The target is a Carrier domain-containing protein from Streptomyces.

Target sequence: MNAPDSPDVLIRSAAASIAGRLAGEKGPVEALRSVVHMVDNDEAELAVDDLVRVIEFFGIRIRRTEHDQIVAAAAQLDALDSLTEVGVDRFIDD

Starting minibinder sequence: MTEVEILLEFGREWAERHRARRAKRGRASPEGDRKSRAHGALWIRLLAEKKGFSDEAVREAIAALA

All structures and effects on binding are computed, and none has been tested by experiment.

When K50R is introduced into the starting design, predicted binding is essentially unchanged. Either side chain, on binder helix 2, rests against target F57 and hydrogen-bonds to its backbone, so the two appear interchangeable. The start remains the running best.

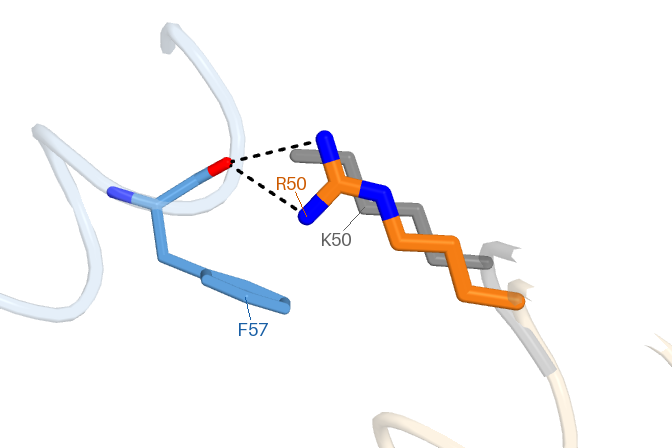
K50R beside target F57, with the old side chain in gray, the new one in orange and the target in blue. In every panel, a dashed line is a polar contact in that particular model; only those that persist from model to model count as bonds in the text.

With K50H, the modeled complex seems just as tightly bound. Histidine gives up both contacts with target F57, while binder W43 gains one with target F58. The lysine's contacts may therefore be dispensable or compensated. The change is not kept.

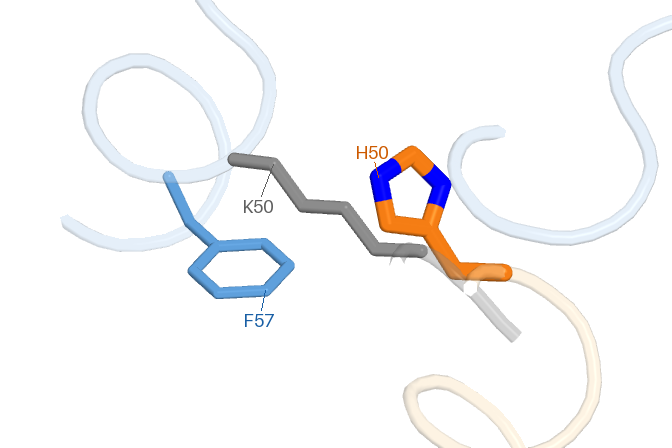
K50H with target F57.

The R27Y mutant will presumably bind on par with the running best. This binder loop position trades a salt bridge to target D42 for packing against target L46, apparently an even exchange. The binder keeps R27.

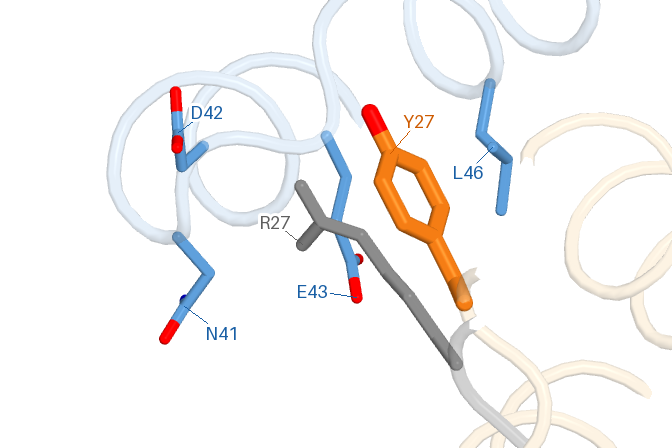
R27Y with target N41, D42, E43 and L46.

The R21L mutant looks, in the model, like a better binder than the running best. On helix 1, arginine touches target L46, pairs with target D49 and hydrogen-bonds to target S82; leucine retains only packing against that aspartate. However, binder R22 now reaches target L46, and binder R25 hydrogen-bonds to the target backbone at L77 and D78. This rearrangement may outweigh the losses here and elsewhere. R21L is carried forward.

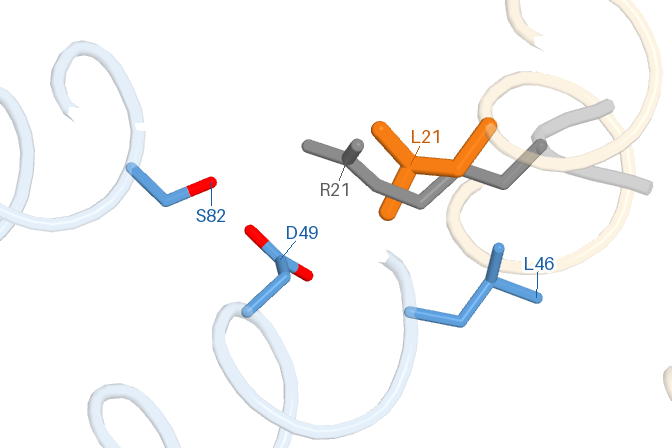
R21L with target L46, D49 and S82.

Against the target, R45L/L47M is predicted to make a worse binder. On helix 2, methionine preserves the contact with target F57, but leucine at 45 cannot replace arginine's salt bridge to target E30. That loss is a plausible cause, though neither change is tested alone. Both are dropped.

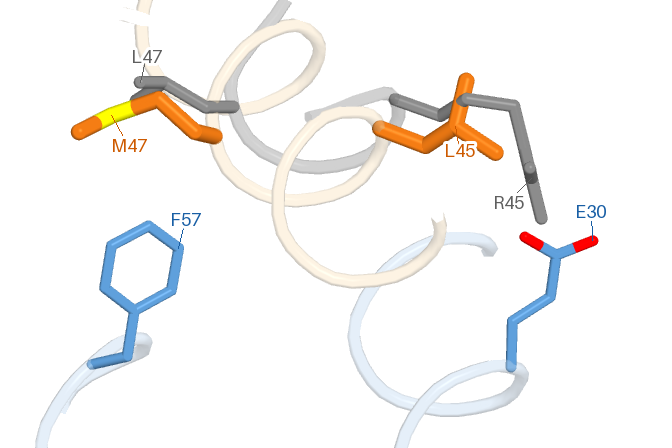
R45L/L47M with target E30 and F57.

When R17K/R22K enters the running best, predicted binding is greatly weakened. On helix 1, K22 maintains arginine's contacts with target E43 and L46. Binder K17, however, loses the salt bridges to target D49 and E85 while staying near the positive target R53. Lysine may be unable to span two carboxylates as arginine's broad head can. Binder R27 also loses a salt bridge to target E45, and the pair is rejected.

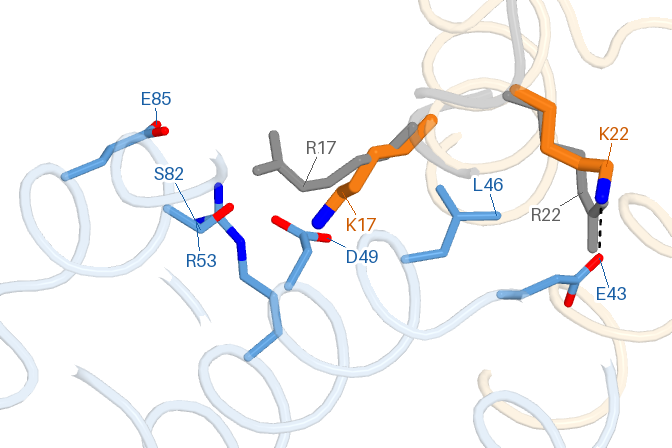
R17K/R22K with target E43, L46, D49, R53, S82 and E85.

With R17E/R45A, the modeled complex seems more loosely bound. Glutamate at 17 only grazes target R53 and forfeits the bridges to target D49 and E85, while alanine at 45 loses the bridge to target E30. Removing positive partners from this acidic surface probably explains the decline, and both arginines stay.

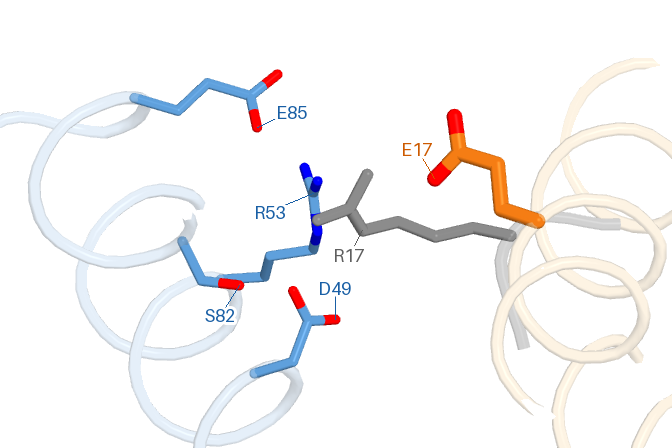
R17E with target D49, R53, S82 and E85.

The F10W/R25L mutant is expected to bind more strongly than the running best. On helix 1, tryptophan offers target F57 a larger ring than phenylalanine does. Leucine still lies against target E45 but gives up the backbone hydrogen bonds to target L77 and D78. Better packing may be responsible, although the credit cannot be divided here. Both changes are carried forward.

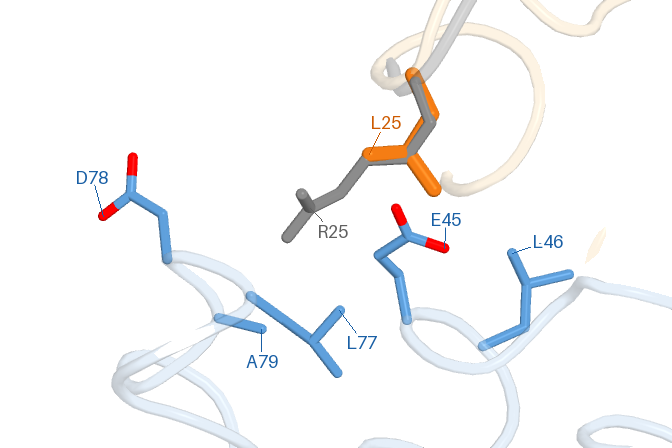
R25L with target E45, L46, L77, D78 and A79.

The R17K/L46I mutant looks, by prediction, like a worse binder than the running best. Lysine again loses the salt bridge to target D49 and sits beside target R53. On helix 2, isoleucine retains target A31 and F58 but loses target G27. Either change could contribute, and neither is kept.

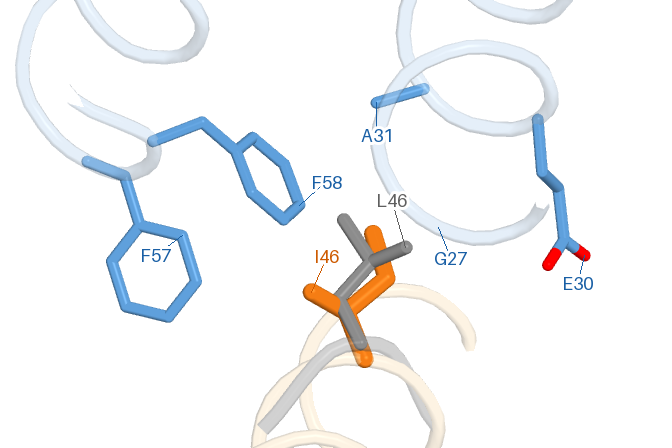
Binder L46I with target G27, E30, A31, F57 and F58.

W14K makes for a better predicted binder against the target. On helix 1, a tryptophan lying against target R53 becomes a like-charged lysine that hardly reaches it, so the direct contacts do not explain the gain. The benefit may be indirect, since binder R17 recovers its salt bridge to target E85. W14K joins the running best.

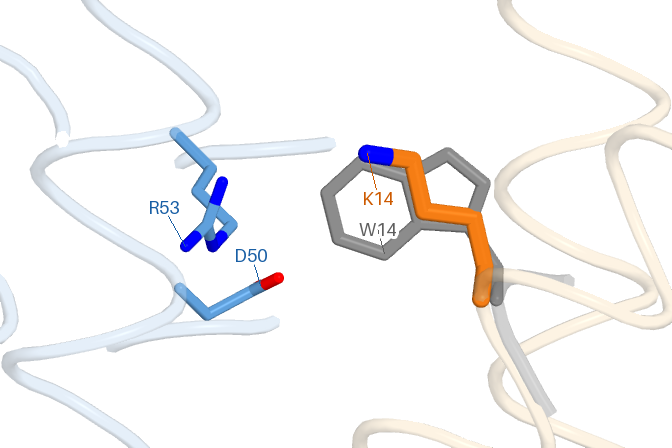
W14K with target D50 and R53.

When L21N is introduced into the running best, computed binding is weakened. Leucine at this stage packs against target L46 and D49; asparagine keeps the first contact and replaces the second with a hydrogen bond. That bond may not repay the cost of taking an amide out of water. Leucine stays.

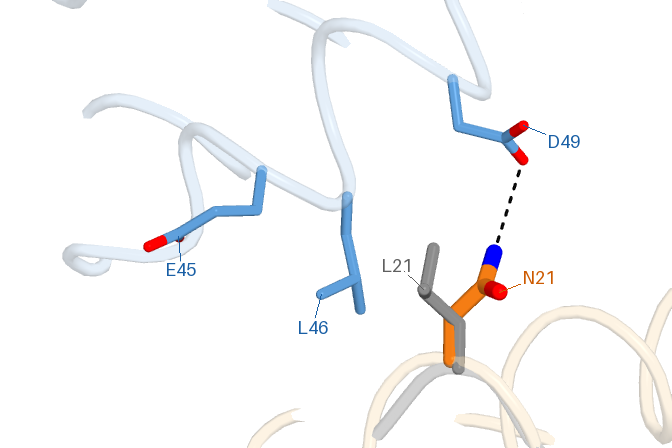
L21N with target E45, L46 and D49.

With L21F/E49L, the predicted complex seems more loosely bound. Phenylalanine keeps leucine's contacts and adds target E45. Binder position 49, which skims target K26 and G27, now brushes only the glycine. The ring may fit less comfortably than leucine, but the contacts offer no clear cause. The pair is dropped.

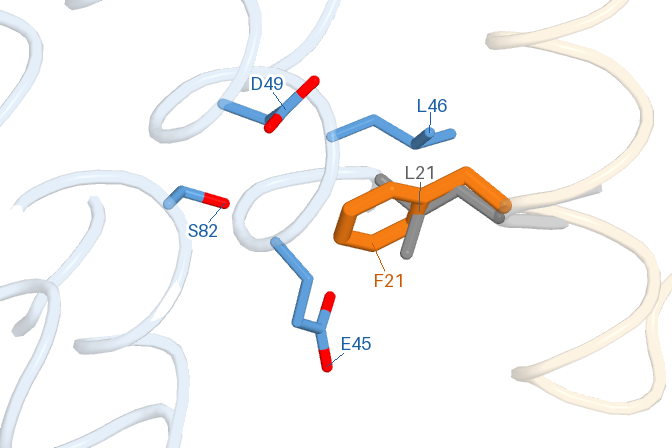
L21F with target E45, L46, D49 and S82.

The R22L mutant is expected to show binding on par with the running best. Leucine retains packing against target L46 and loses the salt bridge to target E43, suggesting that this bridge adds little. The change is not adopted.

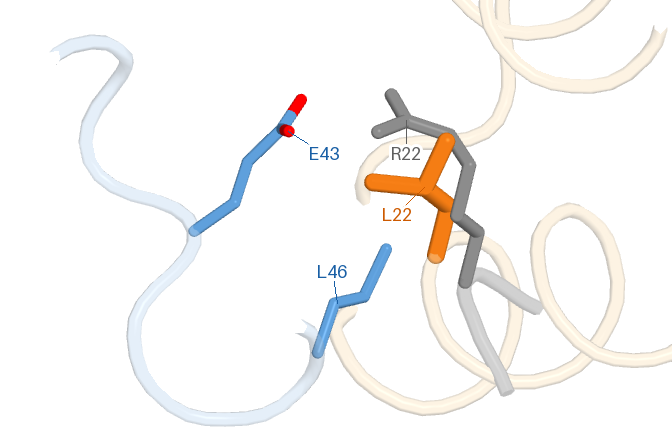
R22L with target E43 and L46.

In the model, W10L/K35G looks like a worse binder than the running best. Leucine at 10 loses contact with target F57, and glycine at 35 removes a salt bridge to target E43. Glycine could also loosen helix 2. Neither change is kept.

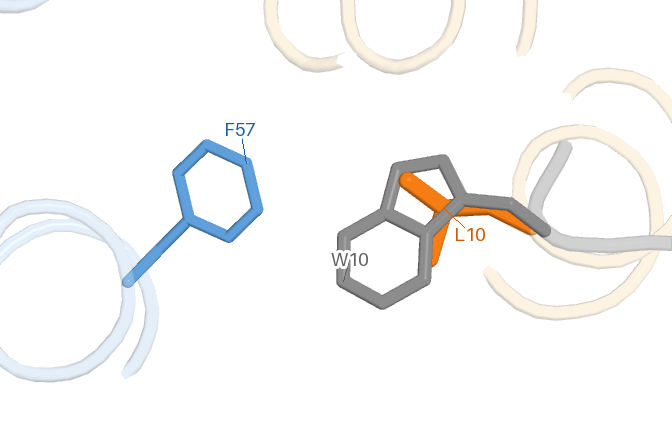
W10L with target F57.

Against the target, W10Y/K35N makes for a worse predicted binder. Tyrosine still meets target F57, but asparagine loses the bridge to target E43. The smaller ring, the missing charge or asparagine's low helix propensity could each play a part. The running best stands.

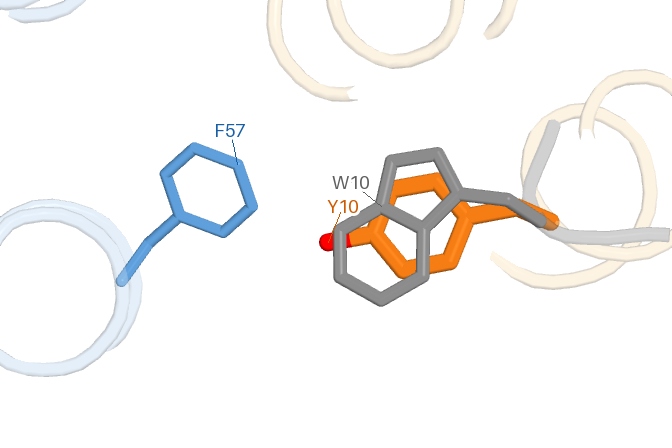
W10Y with target F57.

When H39L is introduced into the running best, predicted binding improves. On helix 2, leucine packs against target M38 and D50 as histidine does, but without the hydrogen bond to the aspartate. Binder H18 gains contact with target M38, while binder K35 loses its bridge to target E43. A nonpolar neighbor probably suits the methionine better, and H39L is kept.

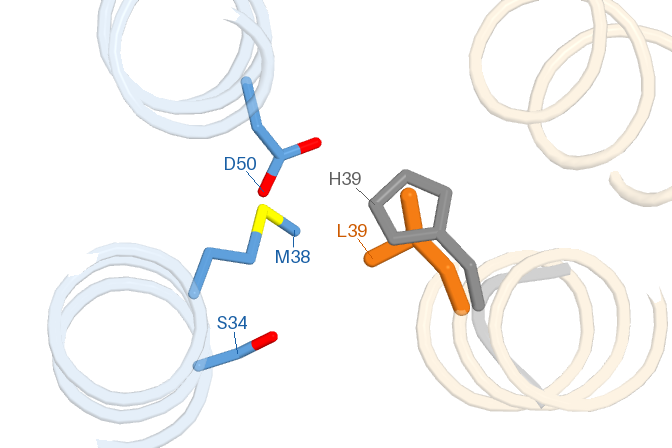
H39L with target S34, M38 and D50.

The overall best design carries F10W/W14K/R21L/R25L/H39L and is predicted to bind far better than the start.

Final sequence: MTEVEILLEWGREKAERHRALRAKLGRASPEGDRKSRALGALWIRLLAEKKGFSDEAVREAIAALA

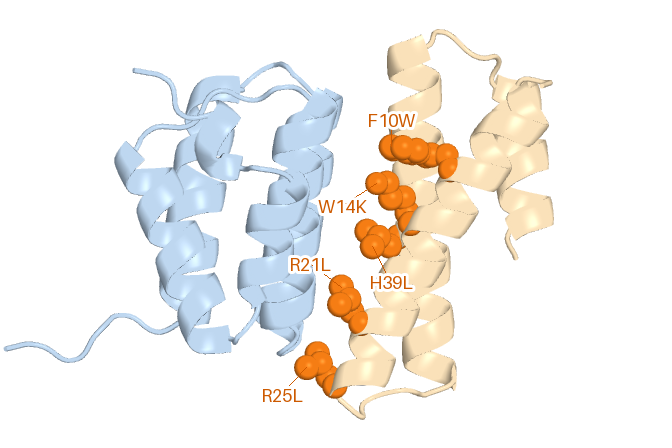
The final complex, with the target in pale blue, the binder in pale orange and side chains that differ from the start as orange spheres.

The predictions favor a binder that covers the target's nonpolar side chains and places arginines against selected acids. Binder W10, W43, L46 and L47 gather around target F57, with W43 also hydrogen-bonding to target D50, while binder H18 and L39 meet target M38. Leucine is preferred to arginine or asparagine at binder position 21 and to histidine at 39, even at the cost of polar bonds. Binder W10 and L25 are favored as a pair, and lysine beats tryptophan at 14.

The charged anchors appear to be binder R17, facing target D49 and E85, and binder R45, facing target E30. Every mutant replacing either fares worse, though always alongside a second change. Binder positions 22, 27 and 50 tolerate the single changes tried. The predictions argue against removing the two anchoring arginines, putting asparagine at 21, combining L21F with E49L, or shrinking binder W10 while also replacing K35.